User: How does a small helical binder satisfy a site where oily side chains lie among charged groups and exposed backbone? The target is a SHOCT domain-containing protein from Fusobacterium.

Target sequence: MGFMTVDELKSFAKSKGIILPPLQSKKYFTSIISELKEDEELLFFCQAKEGKTDGTFLLTSKRVSFLKIAFLSGVSSVSMSIDKINSISKKKGMLTGELEIWDNSGKVIYSMPSGYLDEIERYINQAKNNASGPAPTINQISAADEILKFKNLLDQGIINQEEFDKKKKELLGV

Starting minibinder: SLEKEKEKLVKEAKEVVKEDGEEPVNKLNRLLVLFIYAEQLVKDPKFKKVIKKNIKQFEEYIKIAEKKKIKRANQ

The two are predicted to dock like this:
């Protein structure tokens, strides 16, 4: 049951409010799908930067991974198990933000759109706490997390109350 | 401030257009996502138009870069 099609991955991104470039190649999506293991659940992904390297931040129920997808040389990745994460911090700008993840050997810093940081932190913390879990919480987390994302945009004055209420109704199925 | 972030994004777009490298598509796609995110945040129609113009420029460069990579892979 762990397989996912490209269309399903695109639908997942839409449900999480993840922005996809309109010309993104099929190889990008199939490379992400190929990195997923049967015993983990996809929680989030996005275009990101680590240092000077552009790639994909990938978060599952088991690990954080940074993927570099190269057309000629394939996919290279570096992963960190969630249970090895000591702490997380966030540095938000208006457009971009930084996610700092610490383990015993040091820190890793990812740059991404600032609107993702709270969701990612929440997913990591939930994954650290979830001892028993097949991802029974994914649907529940998804709706609540998306409402919180749009609430943050409302609080920043980026969207108005009407836009927030409309999206909240969509997410709650009313 | 949002004005400073707008100026930063435009400056980054210009630098990316000048860059040459092994995987320029990865960088262009990341910056394209940032510009799409910025477009969703900005309400000023004039600035939205500037952001949309840069998005189109990034899309053009992505097409060129992917065409070169496909050609190289087929050789």
């Amino acid at each position: 049951m762990g397989f996912m099609t490209v269309d399903e991955l695109k639908s997942f991104a839409k449900s999480k409010g993840i922005i996809l470039p309109p010309l993104q190649s099929k190889k990008y999506f199939t490379s992400i799908i190929s990195e997923l293991k049967e015993d983990e659940e996809l929680l989030f992904f996005c275009q990101a930067k680590e240092g000077k390297t552009d790639g994909t931040f990938l978060l599952t129920s088991k690990r954080v991974s940074f993927l570099k997808i190269a057309f000629l040389s394939g996919v290279s990745s570096v992963s960190m198990s969630i249970d090895k994460i000591n702490s997380i911090s966030k540095k938000k700008g208006m457009l971009t933000g930084e996610l700092e993840i610490w383990d015993n050997s040091g820190k890793v810093i990812y740059s991404m759109p600032s609107g993702y940081l709270d969701e990612i932190e929440r997913y990591i913390n939930q994954a650290k706490n979830n001892a028993s879990g097949p991802a029974p919480t994914i649907n529940q987390i998804s709706a609540a997390d998306e409402i919180l994302k749009f609430k943050n945009l409302l609080d920043q004055g980026i969207i108005n109350q009407e836009e927030f209420d409309k999206k909240k109704k969509e997410l709650l199925g009313v | 401030s949002l004005e400073k972030e707008k100026e930063k994004l435009v400056k980054e777009a210009k630098e990316v257009v000048k860059e040459d490298g092994e995987e320029p598509v990865n960088k262009l796609n990341r910056l394209l996502v940032l510009f799409i995110y910025a477009e969703q945040l900005v309400k000023d129609p004039k600035f939205k138009k500037v952001i949309k113009k840069n998005i189109k420029q990034f899309e053009e460069y992505i097409k060129i870069a992917e065409k070169k990579k496909i050609k190289r892979a087929n050789q």

Model: It has to cover the nonpolar surface while giving partners to any polar groups it screens from water. Here the binder's second helix makes most of the contact, flanked by the first and third. All structures and binding effects discussed are computed, not measured.

User: What happens on changing the binder's lysine 27 to arginine?

Model: Predicted affinity rises. On helix 2, Lys27 simply rests against the target's Asp54. Arginine forms a salt bridge with it and hydrogen-bonds to the backbone of target Lys52, probably because its broad guanidinium group can span both. Binder Glu22 also engages target Ala70 and Phe71. This variant becomes the incumbent, the design that further changes are built on and compared with.

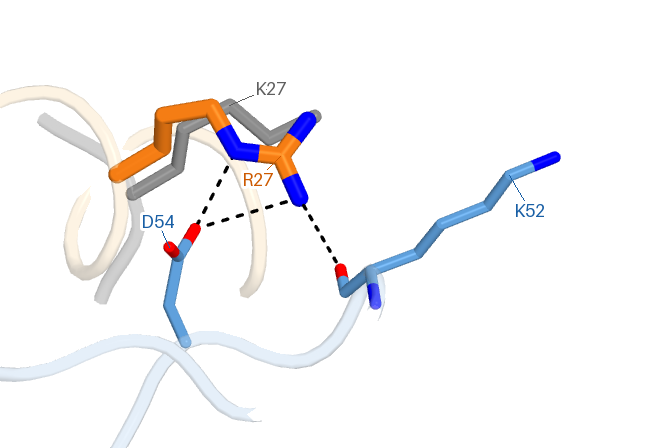
Lysine 27 (gray) to arginine (orange), with target Lys52 and Asp54 in blue. Here and below, any dashes link polar atoms that lie close in one sampled model; some don't hold up in repeat predictions, and the text doesn't count them.

User: What about asparagine 29 to aspartate with isoleucine 36 to valine?

Model: The pair is predicted to impair binding. Both sit on helix 2. Asp29 stays against target Pro21 and adds a hydrogen bond to Gln24, while Val36 still meets target Ile19. Partly burying a charge or shrinking a nonpolar side chain could outweigh the new bond, but their effects cannot be separated.

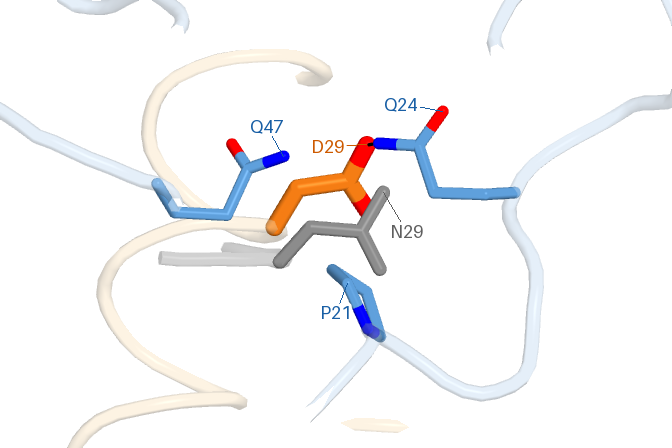
Asparagine 29 to aspartate, with target Pro21, Gln24 and Gln47.

User: And alanine 73 to glutamine?

Model: Predicted affinity is about the same, so the incumbent stays. Ala73, on helix 3, touches target Phe71 and Leu72, whereas glutamine keeps only Phe71. A longer, polar side chain seems to offer this greasy loop little.

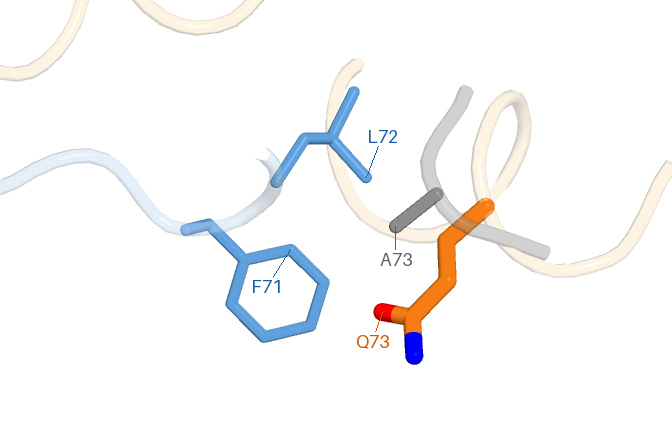
Alanine 73 to glutamine, beside target Phe71 and Leu72.

User: How does arginine 27 to glutamate fare with glutamate 59 to isoleucine?

Model: Predicted affinity falls sharply. Glu27 gives up the salt bridge and backbone hydrogen bond, and sets a negative charge beside target Asp54. On helix 3, Ile59 loses the contact that glutamate makes with target Leu23. Charge repulsion is a likely cause, though either change may contribute.

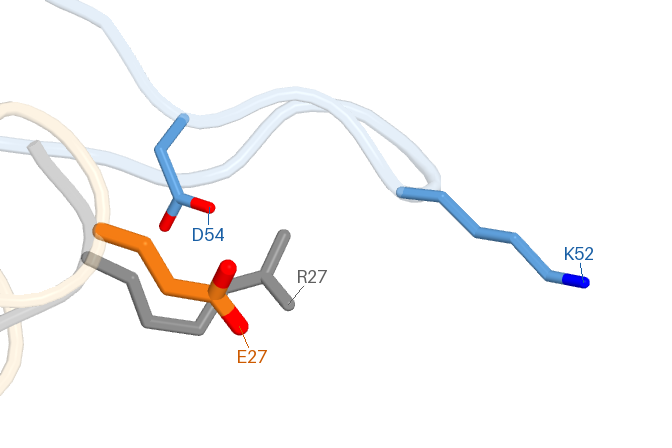
Arginine 27 to glutamate, with target Lys52 and Asp54.

User: What of asparagine 26 to serine with glutamate 59 to lysine?

Model: This variant is predicted to bind far worse. Position 26, on helix 2, only grazes target Asp54 and Ile69 either way. Lys59 keeps target Leu23 and adds Pro22, but the binder shifts, and its Glu22 loses contact with target Ala70 and the Phe71 backbone. That displacement may be the cost, though neither change is isolated.

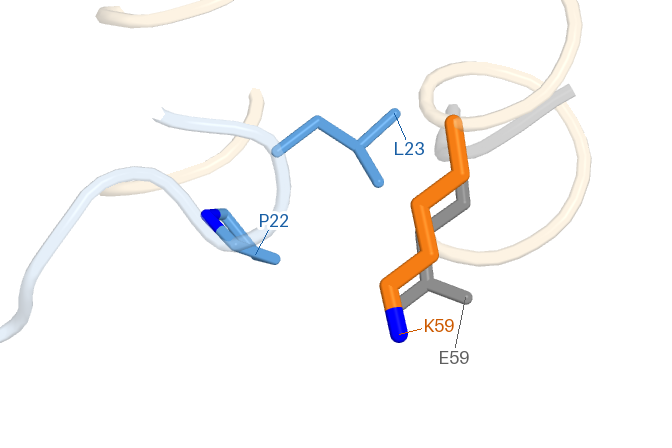
Glutamate 59 to lysine, beside target Pro22 and Leu23.

User: And leucine 34 to asparagine?

Model: It is predicted to diminish binding. Both side chains reach from helix 2 to target Thr96 and Pro113, but an amide probably suits this largely nonpolar spot less well. Nearby, binder Tyr37 loses its contact with target Leu95 and its hydrogen bond to Ser114.

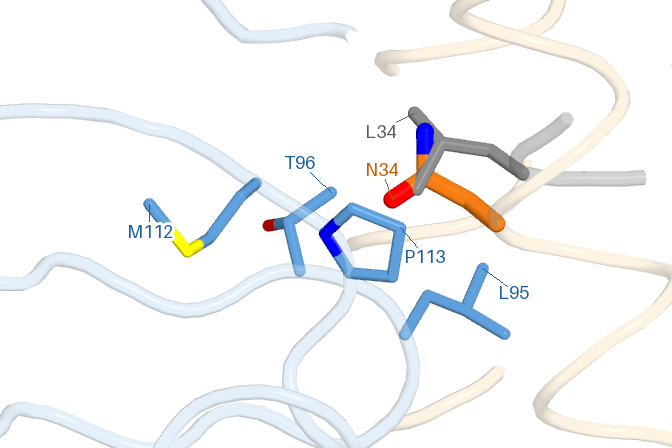
Leucine 34 to asparagine, with target Leu95, Thr96, Met112 and Pro113.

User: What do glutamate 7 to aspartate and alanine 73 to isoleucine do together?

Model: They are predicted to improve binding, and both enter the incumbent. Position 7, on helix 1, has no lasting target contact before or after. Ile73 meets target Phe71 and Leu72 as alanine does, but offers more nonpolar surface, without glutamine's polar tip. That is a plausible explanation, although Asp7 may contribute. Binder Asn26 also regains a hydrogen bond to the backbone of target Ile69.

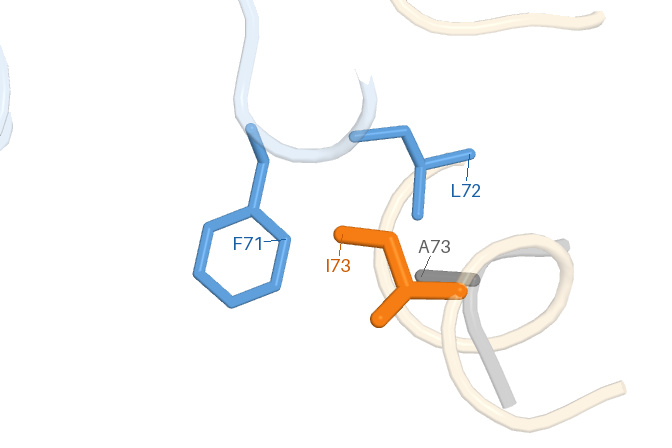
Alanine 73 to isoleucine, beside target Phe71 and Leu72.

User: How about serine 1 to methionine with glutamate 5 to phenylalanine?

Model: Predicted affinity falls. At the binder's tip, Met1 settles against target Met94, which serine hardly reaches. On helix 1, Phe5 lies against target Leu95 just as glutamate does. These contacts do not explain the decline.

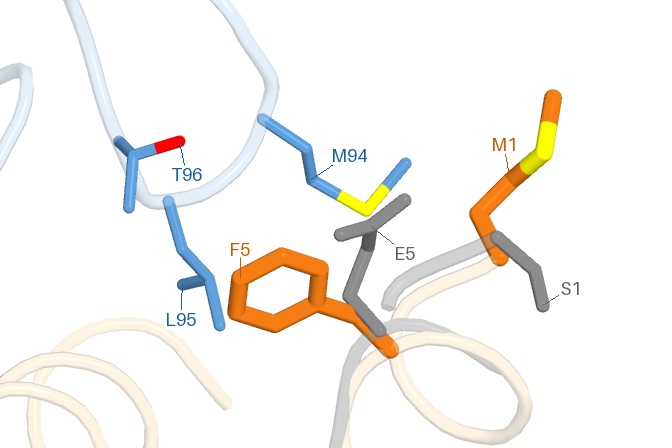
Serine 1 to methionine and glutamate 5 to phenylalanine, with target Met94, Leu95 and Thr96.

User: And arginine 30 to aspartate with valine 33 to isoleucine?

Model: These helix 2 changes are predicted to impair binding severely. Arg30 lies along target Gln47, Ala48 and Lys49 and forms a salt bridge with Asp54. Aspartate hydrogen-bonds to Gln47, but loses the rest of that reach and confronts Asp54 with a like charge. Ile33 keeps valine's partners, target Ile19, Pro21 and Gln47, so the charge reversal is the likelier cause.

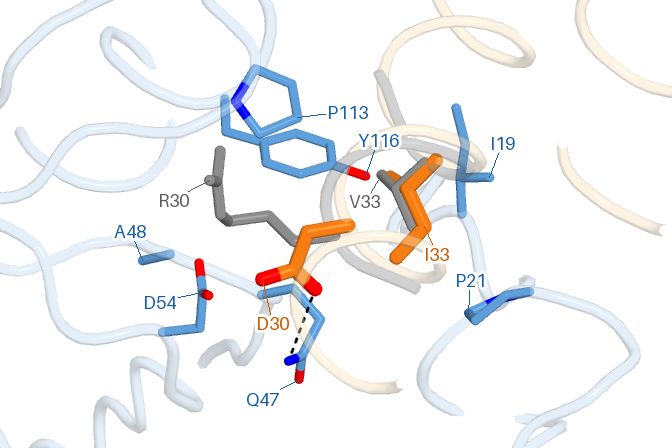
Arginine 30 to aspartate and valine 33 to isoleucine, with target residues including Ile19, Pro21, Gln47 and Asp54.

User: What about glutamate 22 to valine?

Model: Predicted affinity falls steeply. Glu22, early in helix 2, nestles against target Ala70, Phe71 and Leu72 and hydrogen-bonds to the backbone of Phe71 and Leu72. Valine's side chain cannot make such bonds and merely brushes Phe71. Oily as this loop is, its backbone appears to need a polar partner.

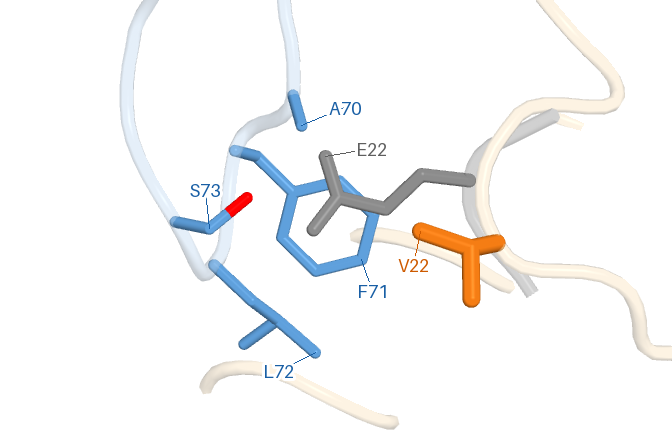
Glutamate 22 to valine, with target Ala70, Phe71, Leu72 and Ser73.

User: How does glutamate 5 to alanine do with isoleucine 36 to glutamine?

Model: The variant is predicted to bind worse. Ala5 still touches target Leu95, and Gln36 still touches target Ile19, while binder Glu22 no longer rests against target Leu72. Together with the valine variant, this suggests that Ile19 prefers a sizeable nonpolar neighbour, though neither variant changes position 36 alone.

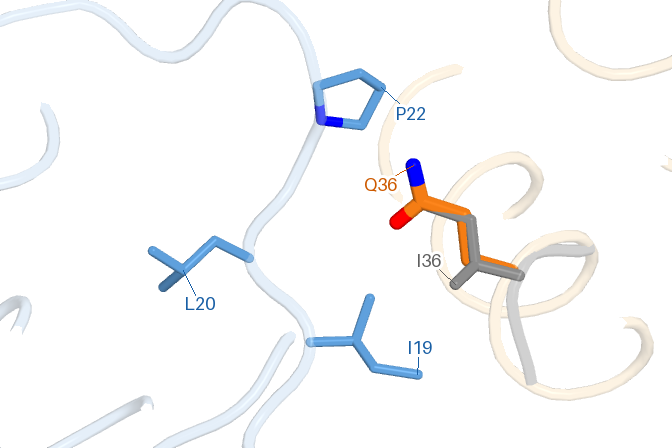
Isoleucine 36 to glutamine, with target Ile19, Leu20 and Pro22.

User: And lysine 6 to arginine?

Model: That change is predicted to diminish binding. Lys6, on helix 1, skims target Leu95, and arginine finds no stable partner. Farther off, binder Glu22 loses target Ala70, and binder Arg27 loses its bond to the target's Lys52 backbone. The effect may be indirect, since the local contacts explain little.

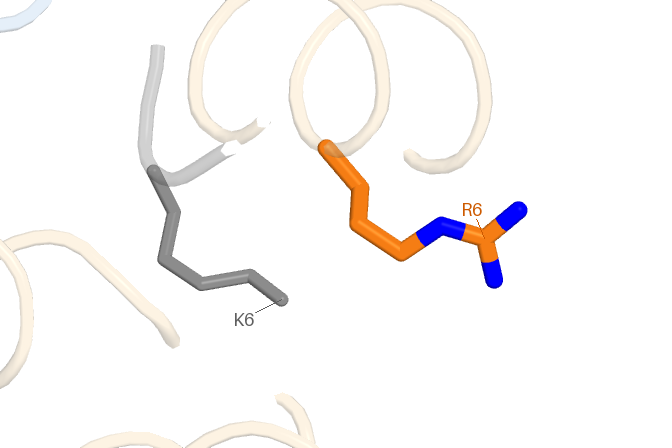
Lysine 6 to arginine, with the old binder overlaid on the new pose and no target residue near enough to draw.

User: What comes of phenylalanine 35 to leucine with lysine 69 to alanine?

Model: Together they are predicted to boost binding, and both join the incumbent. Neither residue at position 35, on helix 2, holds a target contact. On helix 3, Ala69 sits against target Phe71, where lysine has no persistent contact. Binder Glu22 trades its close fit against target Ala70, Phe71 and Leu72 for added hydrogen bonds to Ser73. The smaller alanine may let the loop settle differently, but Leu35 could also act from within the binder.

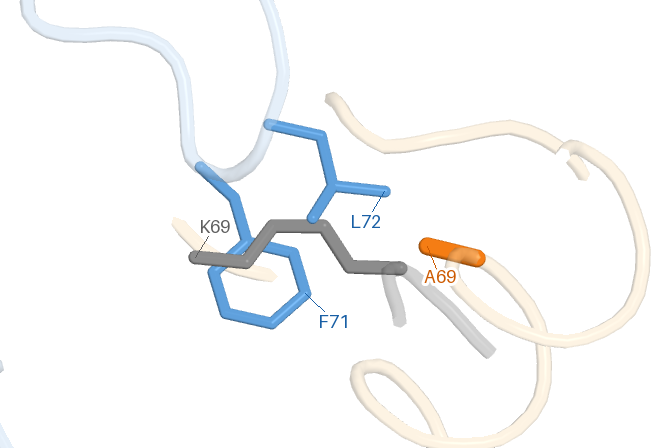
Lysine 69 to alanine, beside target Phe71 and Leu72.

User: What about glutamate 5 to tryptophan with valine 33 to threonine?

Model: Predicted affinity is essentially unchanged, and neither change is kept. Trp5 touches target Met94 and Leu95, as glutamate does. Thr33 keeps target Ile19, loses Pro21 and hydrogen-bonds to Gln47. Being close to valine in size, threonine may make an even trade, or the two changes may offset each other.

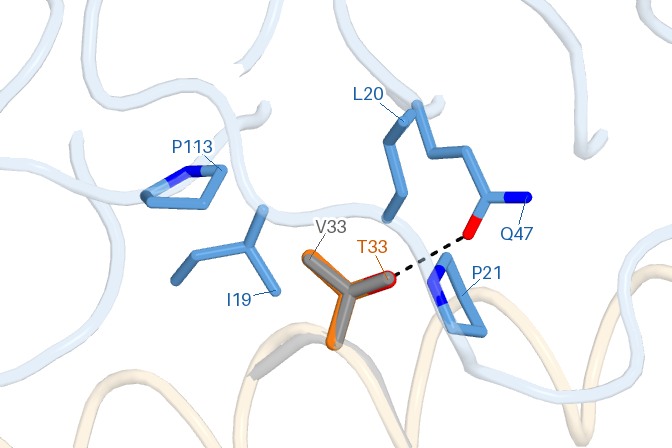
Valine 33 to threonine, with target residues including Ile19, Pro21 and Gln47.

User: And valine 33 to phenylalanine with isoleucine 62 to methionine?

Model: This pair is predicted to bind much worse. Phe33 keeps valine's partners and also reaches target Leu20 and Tyr28, while Met62, on helix 3, loses isoleucine's contact with target Leu23. Hydrogen bonds from binder Asn26 to target Ile69 and from binder Tyr37 to target Ser114 disappear. The ring may wedge the surfaces apart, though Met62 could share the blame.

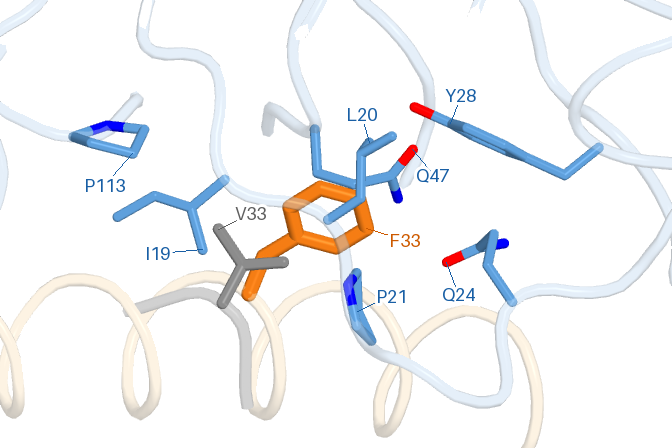
Valine 33 to phenylalanine, with target residues including Ile19, Leu20, Pro21, Tyr28 and Gln47.

User: Which design ranks highest overall?

Model: The incumbent, carrying glutamate 7 to aspartate, lysine 27 to arginine, phenylalanine 35 to leucine, lysine 69 to alanine and alanine 73 to isoleucine. It is predicted to bind far better than the start, and its interface is modelled with confidence.

Its sequence: SLEKEKDKLVKEAKEVVKEDGEEPVNRLNRLLVLLIYAEQLVKDPKFKKVIKKNIKQFEEYIKIAEKKAIKRINQ

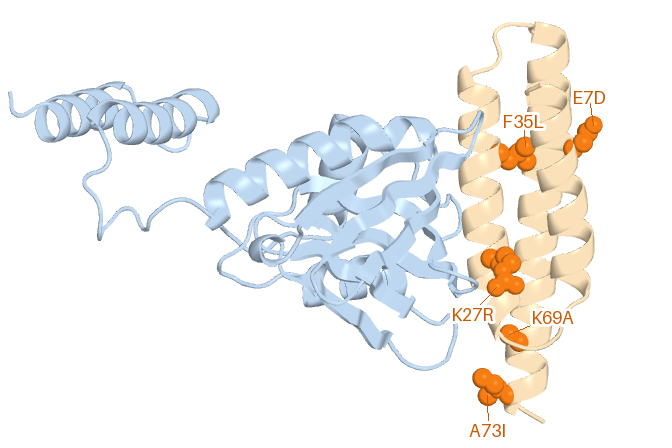
The whole final complex, with the target pale blue, the binder pale orange and side chains that differ from the start as orange spheres.

User: So what does this target want from a binder?

Model: The predictions favor polar anchors on helix 2: arginines at 27 and 30 facing target Asp54, and glutamate at 22 bonding to the target backbone from Phe71 to Ser73. Further along, they favor a compact residue at 33, leucine at 34 against target Thr96 and Pro113, and probably isoleucine at 36 against target Ile19. Binder Tyr37, never varied, spans target Ile19, Leu95 and Pro113.

On helix 3, they lean toward a small residue at 69 and a larger nonpolar one at 73 for target Phe71 and Leu72, with Glu59 and Ile62 retained beside target Leu23, although these preferences rest on paired changes.

They argue against acidic residues near target Asp54, valine at binder position 22, a polar amide at 34 and probably a bulky ring at 33. Aromatic residues at binder position 5 show no predicted benefit in the combinations tried.